# Mutating a minibinder against 8-oxo-dGTP diphosphatase

The target was an 8-oxo-dGTP diphosphatase from Alphaproteobacteria, a type of enzyme that breaks down an oxidized nucleotide before it can be built into DNA.

Target sequence: MKLNIAIGILRKKNSFLITSRPYPKNYHGYWEFPGGKVEKSEFLIEALYREIYEELSLRINLNKVIYFYSYKIKRGKIFYNLNFFLCFDWIGKIKPMEGQKFVWIKKKNFKNYKILKSNSRIILKLISFPHCH

The binder was a 78-residue miniprotein with three helices followed by two strands.

Starting binder sequence: MLSEEELVKKMAKIVMKLLGEEITPETEKEYKEVMRKNVENLKVVERLLKGGEPAKSRSGNYVLEVKNGELIKKKVKQ

This is the structural model for those sequences.
């Protein structure tokens, strides 16, 4: 079984938005980039817009969205294809709609948070950029 | 209309510029490879970013448009 996930890496200057997983989700208290499952007939960008709006009450500016990176992970017998979008602009203020916490962090501070293992590969990518100071 | 390789190059450079990354032969190659893996999605993103022609859903049941910064779905008539 194969599922596609749309994930938003919201960037504000030199900081990125991560959100905590709220009770009663698995890995409660772990941090991740916001996102969710792509519905069967939905485009990736459509799912991204919907999930960010549903979770954070933000309307991402589609003129400032870049499909950045993807990789696959396996959990049991399910393969997840993770699709990451860089998002540089939006309308609204963050309002966590699912009980999650959120924080804006710089690249050097990712190590200070318990990040879901599924998100560790994209973080290594972000940290390894040549101009990461 | 951009060729696939031209689109890949364009998106890779846009991403590197927005991230503030130095463009080198190695970094450009890496970003282009990621963009190549996602060519279909890049075409949809390009249409939406340009505010251009409606994107028809994968099922064909609706078209996707951007108007005034809002994502709009319209059902396709039978």
């Amino acid at each position: 079984m194969k599922l596609n996930i749309a994930i938003g890496i919201l960037r504000k200057k030199n900081s990125f938005l991560i959100t905590s997983r709220p009770y009663p989700k698995n890995y409660h208290g772990y941090w991740e980039f916001p996102g969710g499952k792509v519905e069967k007939s939905e485009f990736l960008i459509e799912a991204l817009y919907r999930e960010i709006y549903e979770e954070l009450s933000l309307r991402i500016n589609l003129n400032k969205v870049i499909y950045f990176y993807s990789y696959k992970i396996k959990r049991g017998k399910i393969f997840y294809n993770l699709n990451f979008f860089l998002c540089f602009d939006w309308i609204g203020k963050i309002k966590p709609m699912e009980g999650q916490k959120f924080v804006w962090i710089k690249k050097k501070n990712f190590k200070n948070y318990k990040i879901l293992k599924s998100n560790s590969r994209i973080i290594l990518k972000l940290i390894s950029f040549p101009h990461c100071h | 209309m951009l060729s696939e390789e031209e689109l890949v190059k364009k998106m890779a450079k846009i991403v590197m510029k927005l991230l503030g990354e130095e463009i080198t032969p190695e970094t450009e190659k890496e970003y282009k490879e990621v963009m190549r893996k996602n060519v279909e999605n890049l075409k949809v993103v390009e249409r939406l970013l340009k505010g251009g022609e409606p994107a028809k859903s994968r099922s064909g049941n609706y078209v996707l448009e951007v108007k005034n910064g809002e994502l709009i779905k319209k059902k396709v008539k039978q």

The site on the target ran from a loop and helix spanning K40 to Y49, across a strand spanning I66 to Y71, to a patch around L86, F88, K125 and F129. Hydrophobic and aromatic side chains made up much of it, with charged residues among them. The binder's first two helices faced the strand and the patch, while its third helix and strands lay near the target's F43 and E46.

All structures and binding outcomes here were computed, and none was measured. Each step made one mutation in the reference, meaning the best design up to that point, and was judged against it.

## The face around the target's F43 and E46

Step 1 was K73N, after which the binder was predicted to bind more weakly. In the binder's second strand, K73 had rested against the target's E46 and formed a salt bridge with it. Asparagine is shorter and uncharged, so it could not supply that pairing, and the variant could not be placed reliably on the target. The starting design remained the reference.

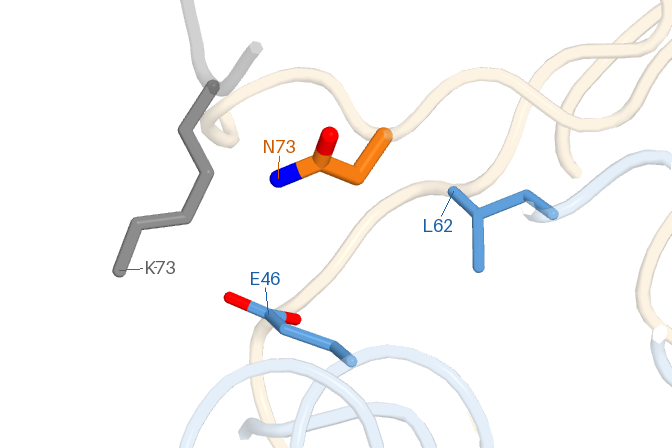
K73N overlaid on the reference pose near the target's E46 and L62, with the old side chain in gray, the new one in orange and target residues in blue. Each close-up shows one of several predicted models, with close polar atoms joined by dashes; a bond that most other predictions lack is treated as absent in the text.

In step 2, the predicted effect of L48P on affinity was detrimental. L48, in the binder's third helix, had made a hydrophobic contact with the target's I45. Proline offers less reach and lacks the backbone NH that a helix uses for hydrogen bonding, so it may have disturbed both the contact and the helix. No dependable binding arrangement emerged, and leucine stayed.

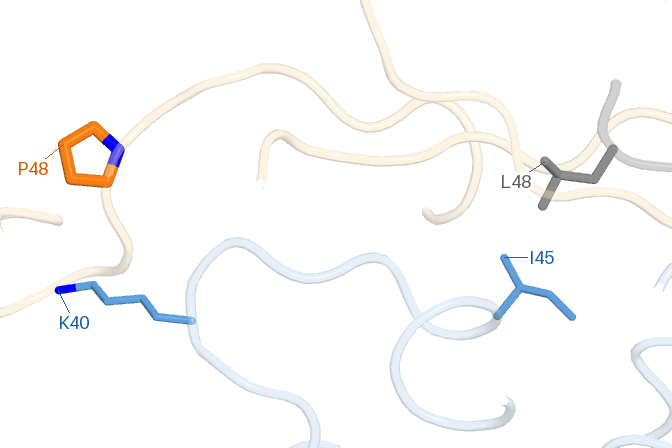
L48P overlaid on the reference pose, with the target's K40 and I45.

Step 3 gave the binder V44M, and this variant far outperformed the reference in predicted binding. Position 44, also in the third helix, touched the target's F43 both as valine and as the longer, more flexible methionine. The wider change was a shift in the binder's pose. Its L18 reached the target's L86, and its E30 lay against and hydrogen-bonded to the target's Y69, while its M11, I14 and V15 left the target's I66. The gain may therefore have come from the new seating more than from methionine's own contact. V44M was carried forward.

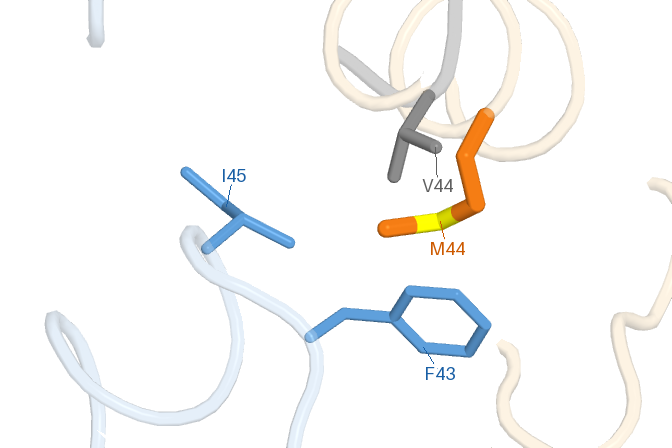
V44M beside the target's F43 and I45.

With L71W, in step 4, modelled binding worsened sharply. L71, in the binder's second strand, had nestled among the target's E46, Y49 and L62. Tryptophan is also hydrophobic, but its rigid double ring was probably too large for a space that suited leucine. The complex no longer had a well-defined arrangement, and the mutation was dropped.

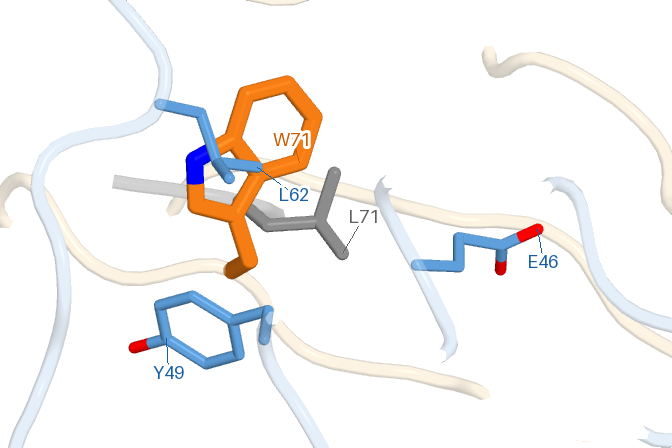
L71W with the target's E46, Y49 and L62.

K56I, in step 5, was a predicted gain for binding. This binder loop position only grazed the target's F43, whether it held charged lysine or hydrophobic isoleucine. Elsewhere, the binder's L18 gained contact with the target's I66, and its V34 gained a backbone hydrogen bond to the target's Y67. A branched side chain might have steadied the loop, but the local contacts did not explain the result. The reference now carried V44M and K56I.

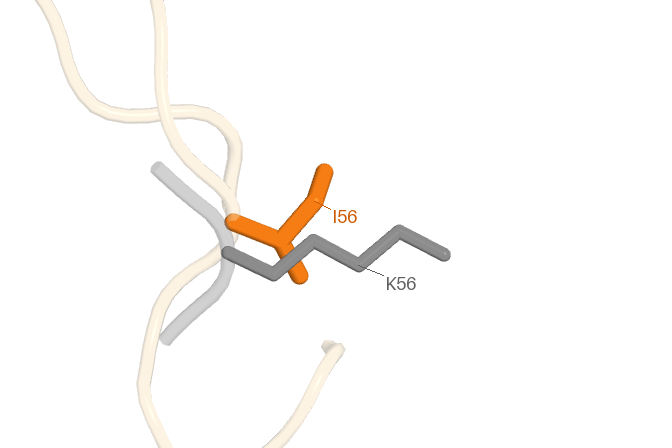
K56I, with no target residue close enough to be drawn.

## The patch near the target's F129 and the flanking charges

Step 6 put E21A on the binder, and computed binding went down. E21, in the loop after the first helix, had started out paired with the target's K107, but in the current reference its salt bridge was with the target's K125. Alanine made no lasting contact. The binder also lost the hydrogen bonds from its Y31 to the target's K125 and from its V34 to the target's Y67, along with its M35 contact with the target's F68. New contacts from the binder's N41 and L42 apparently did not compensate, so glutamate was kept.

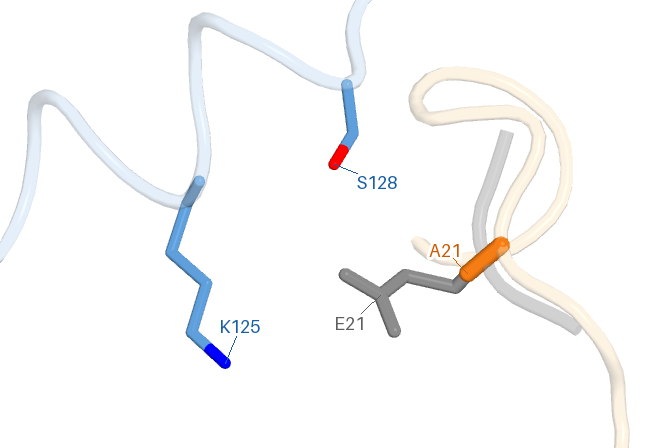
E21A with the target's K125 and S128.

Following R58N in step 7, the binder was expected to bind far more weakly. From a binder loop, R58 had lain along the target's S41 and F43 and hydrogen-bonded to the backbone of the target's E42. Arginine combines a long nonpolar stem with a hydrogen-bonding tip. Short, polar asparagine probably served neither purpose here, and its position on the target was left uncertain. The reference was unchanged.

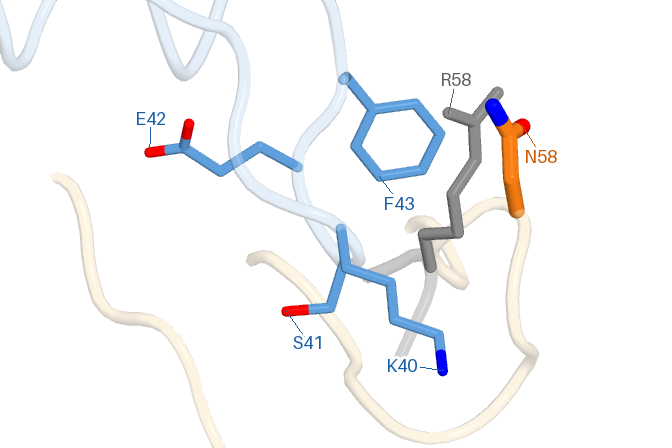
R58N with the target's K40, S41, E42 and F43.

In step 8, L18Y had no appreciable expected effect on affinity. L18, in the binder's first helix, had sat among the target's I66, L86, F88 and F129. Tyrosine kept L86 and F88, gave up the other two, and reached the target's H131 and R11, hydrogen-bonding to the latter. The binder's I14, E21 and Y31 gained packing contacts, but the E21 salt bridge was lost, as was V34's hold on the target's Y67. These changes seemed to cancel out, and leucine was retained.

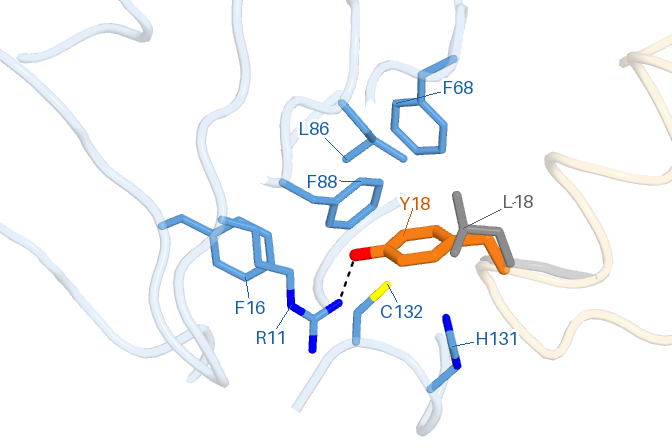
L18Y with target residues including R11, L86, F88 and H131.

Step 9 introduced E21Y, which fell far short of the reference in modelled binding. The tyrosine ring settled against the target's F129 and P130 in place of the salt bridge to K125. Although the binder's N38, L42 and L64 gained contacts, its L18 lost the target's F129, and its Y31 and V34 lost their hydrogen bonds. The ring may have competed with the binder's own L18 for the same surface. It was not kept.

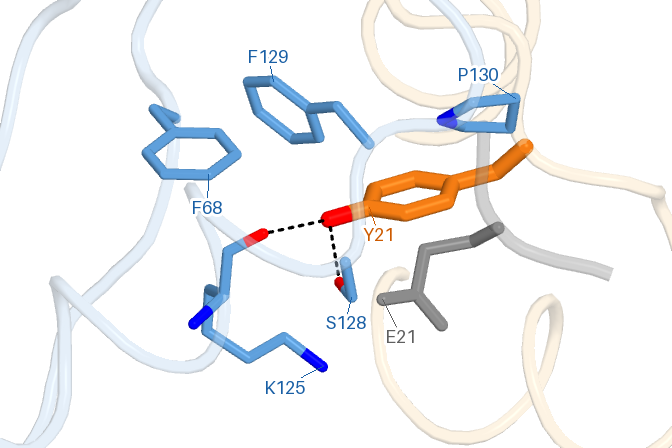
E21Y with target residues including K125, F129 and P130.

Predicted binding worsened greatly with K73D in step 10. Where the binder's lysine had formed a salt bridge with the target's E46, aspartate offered a like charge, and no credible docked structure resulted. Together with K73N, this suggested that the position needed its positive charge: removing it was costly, and reversing it appeared costlier. Lysine stayed.

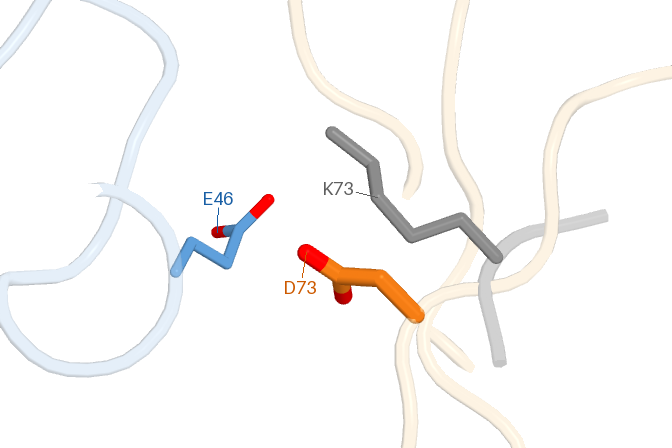
K73D overlaid on the reference pose, with the target's E46.

## The target's aromatic residues and the binder positions around them

M35I, in step 11, was a large loss for computed binding. M35, in the binder's second helix, had touched both Y67 and F68 on the target's strand. Isoleucine retained only Y67, and the neighbouring binder residue V34 lost its backbone hydrogen bond to that tyrosine. The two side chains are similarly hydrophobic, so shape was the likely cause: isoleucine branches close to the backbone and has less reach. The mutation was discarded.

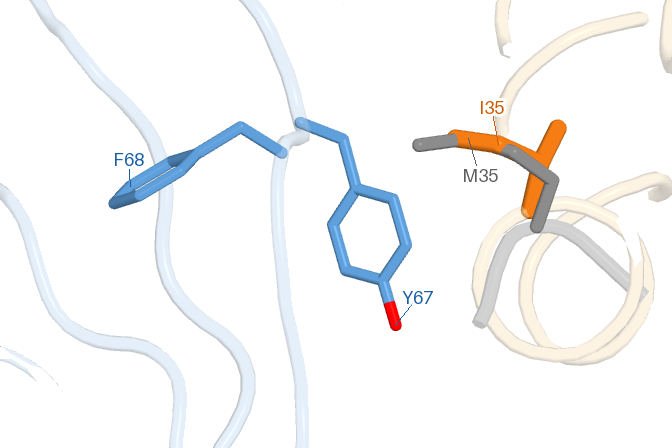
M35I with the target's Y67 and F68.

Step 12 made M44V on the binder, and predicted binding rose above the reference. Valine touched the target's F43 just as methionine had. The binder's M11 and V15 regained the target's I66, and its L64 regained the target's F43. This reversed step 3, but with I56 now present, which suggested that the better residue at position 44 depended on the rest of the binder. The new reference kept V44 and I56.

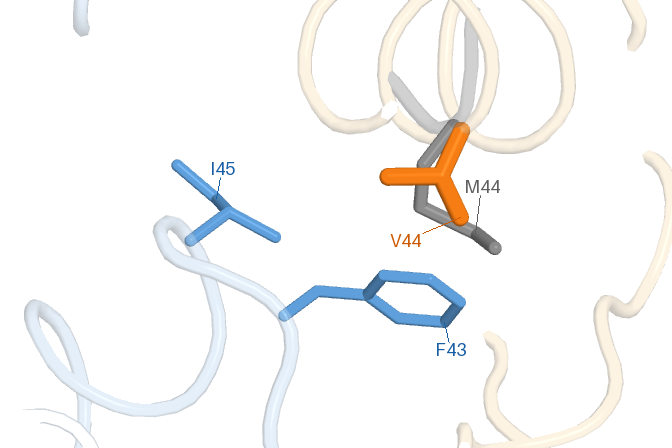
M44V beside the target's F43 and I45.

After E21I in step 13, the binder was predicted to bind much more weakly. Isoleucine exchanged the salt bridge with the target's K125 for contact with the target's F129. Meanwhile, the binder's L18 lost the target's L86 and F129, and its M11 lost the target's I66. As with tyrosine, a bulky hydrophobic group here seemed to unseat the first helix, and it was not adopted.

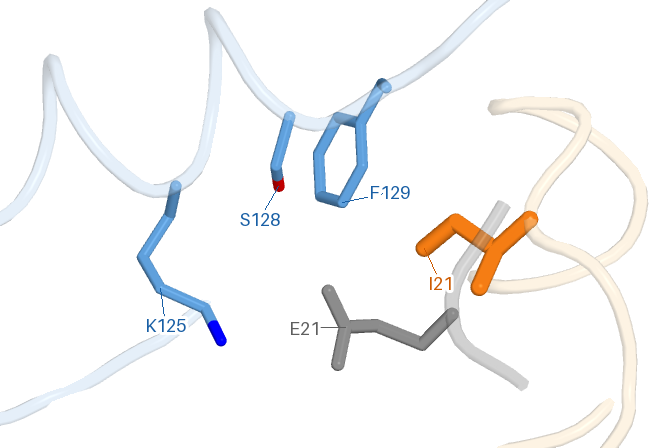
E21I with the target's K125, S128 and F129.

In step 14, the modelled effect of E21D on affinity was unfavorable. Aspartate preserved the negative charge but only brushed the target's S128, making no salt bridge with K125. The binder's M11 and V15 also left the target's I66, and its V34 lost the backbone hydrogen bond. Being one carbon shorter than glutamate probably left the charge out of reach of its partner. E21 remained.

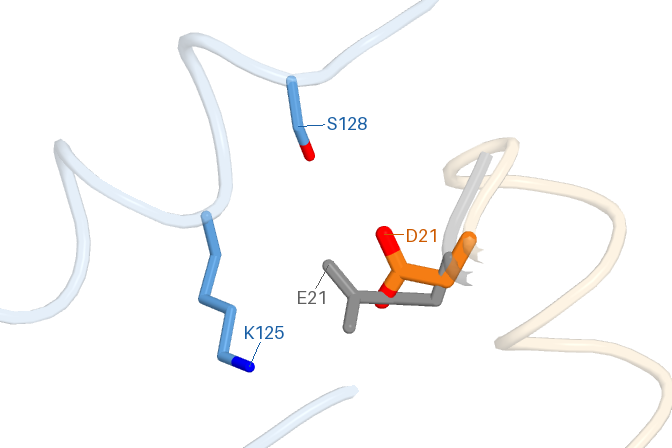
E21D with the target's K125 and S128.

Step 15 gave the binder R58V, which underperformed the reference in predicted binding. Like arginine, valine lay against the target's S41, E42 and F43, but it could not hydrogen-bond to the E42 backbone. The same distant contacts of the binder's M11, V15 and V34 disappeared as in step 14. Nonpolar contact may explain why valine held a pose where asparagine had not, but arginine supplied the hydrogen bond as well and was kept.

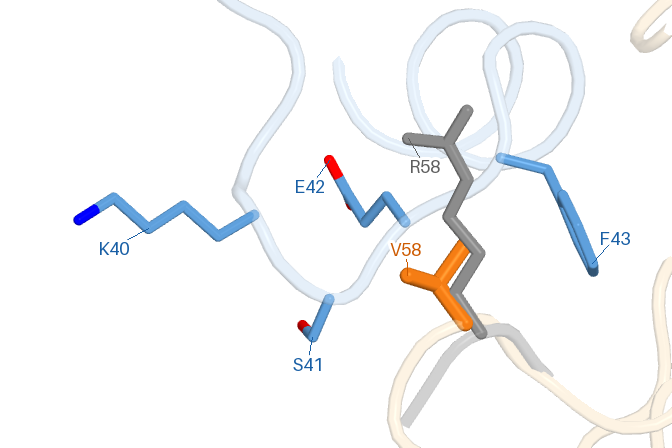
R58V with the target's K40, S41, E42 and F43.

With E40L in step 16, computed binding deteriorated badly. E40, in the binder's third helix, had leaned on the target's F43 without forming a salt bridge. Leucine might seem a natural partner for an aromatic ring, yet the variant had no reliable placement on the target. The old contact did not explain so large an effect, and glutamate stayed.

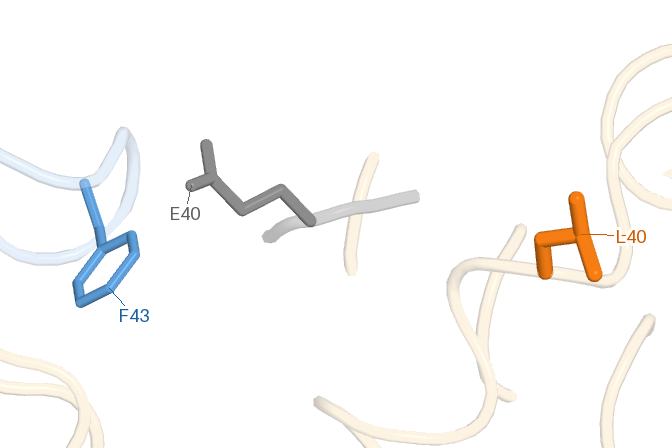
E40L overlaid on the reference pose, with the target's F43.

V34M, in step 17, was roughly neutral for predicted binding. In the binder's second helix, valine had touched the target's Y67 and Y69. Methionine touched Y69 and S70 instead and preserved the backbone hydrogen bond to Y67, while the binder's L18 lost the target's L86 and F129. The position appeared to have room for a longer side chain without benefiting from it, so the reference stood.

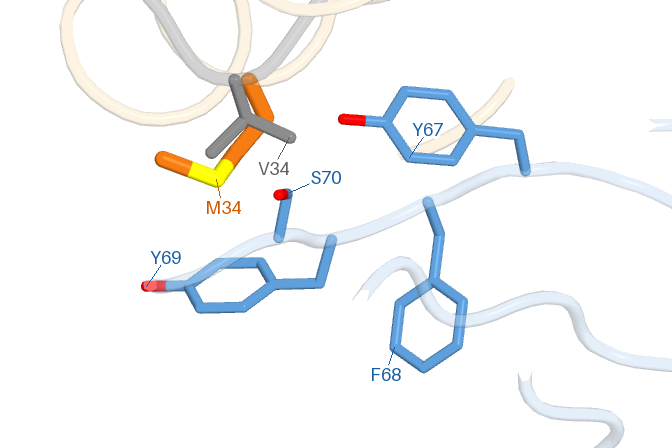
V34M with the target's Y67, F68, Y69 and S70.

Step 18 placed L18F on the binder, and expected binding fell. Phenylalanine kept leucine's contacts with the target's I66, L86 and F88, but traded F129 for C132 and H133. The binder's N41 gained a hydrogen bond to the backbone of the target's L44, while its M11, V34 and M35 lost interactions along the target's strand. A ring may have shifted the helices, and unlike tyrosine, this one had no hydroxyl to compensate by bonding to the target's R11. Leucine was retained.

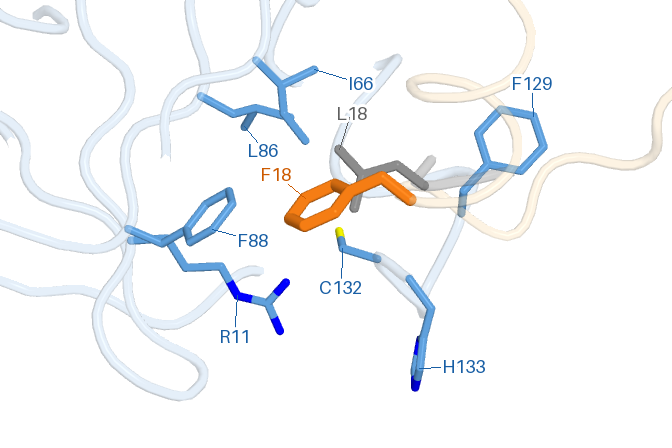
L18F with target residues including I66, L86, F88, F129, C132 and H133.

## The whole interface

The best design overall came from step 12. It had a confidently modelled interface and was predicted to bind far better than the starting design. Because position 44 had returned to valine, K56I was its only difference from the start, although that residue made no steady contact with the target.

Final binder sequence: MLSEEELVKKMAKIVMKLLGEEITPETEKEYKEVMRKNVENLKVVERLLKGGEPAISRSGNYVLEVKNGELIKKKVKQ

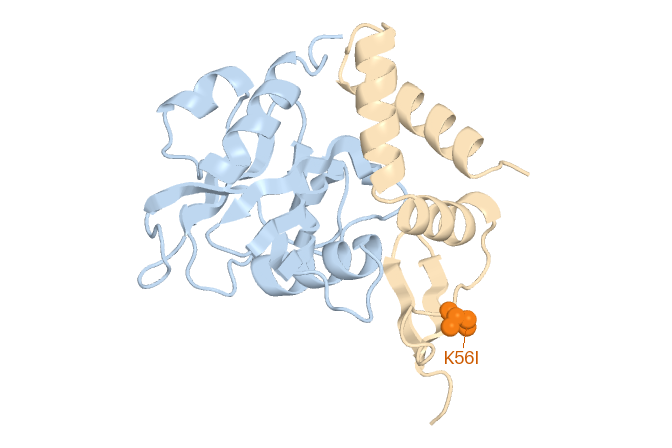
The final complex, with the target in pale blue, the binder in pale orange and the side chain that differs from the start as orange spheres.

The predictions favored a hydrophobic center with well-fitted side chains. The binder's M11, V15, L18 and L19 covered the target's I66, F68, L86, F88 and F129, with tyrosine an acceptable alternative at 18. Along the target's Y67 to Y69, binder position 35 preferred methionine to isoleucine, and position 34 accepted valine or methionine. The binder's E30 and N38 added hydrogen bonds there but were never varied. Leucine suited binder position 71 beside the target's Y49 and L62, and isoleucine at 56 was best paired with valine at 44.

Around that center, the models favored charged side chains with enough reach: the binder's E21 for the target's K125, its K73 for the target's E46, and its R58 for the backbone of the target's E42. They disfavored shortening these residues or removing their charge, as well as proline at binder position 48, tryptophan at 71, phenylalanine at 18 and leucine at 40. Extra hydrophobic bulk was no dependable route to stronger predicted binding, especially where it replaced a well-placed charge.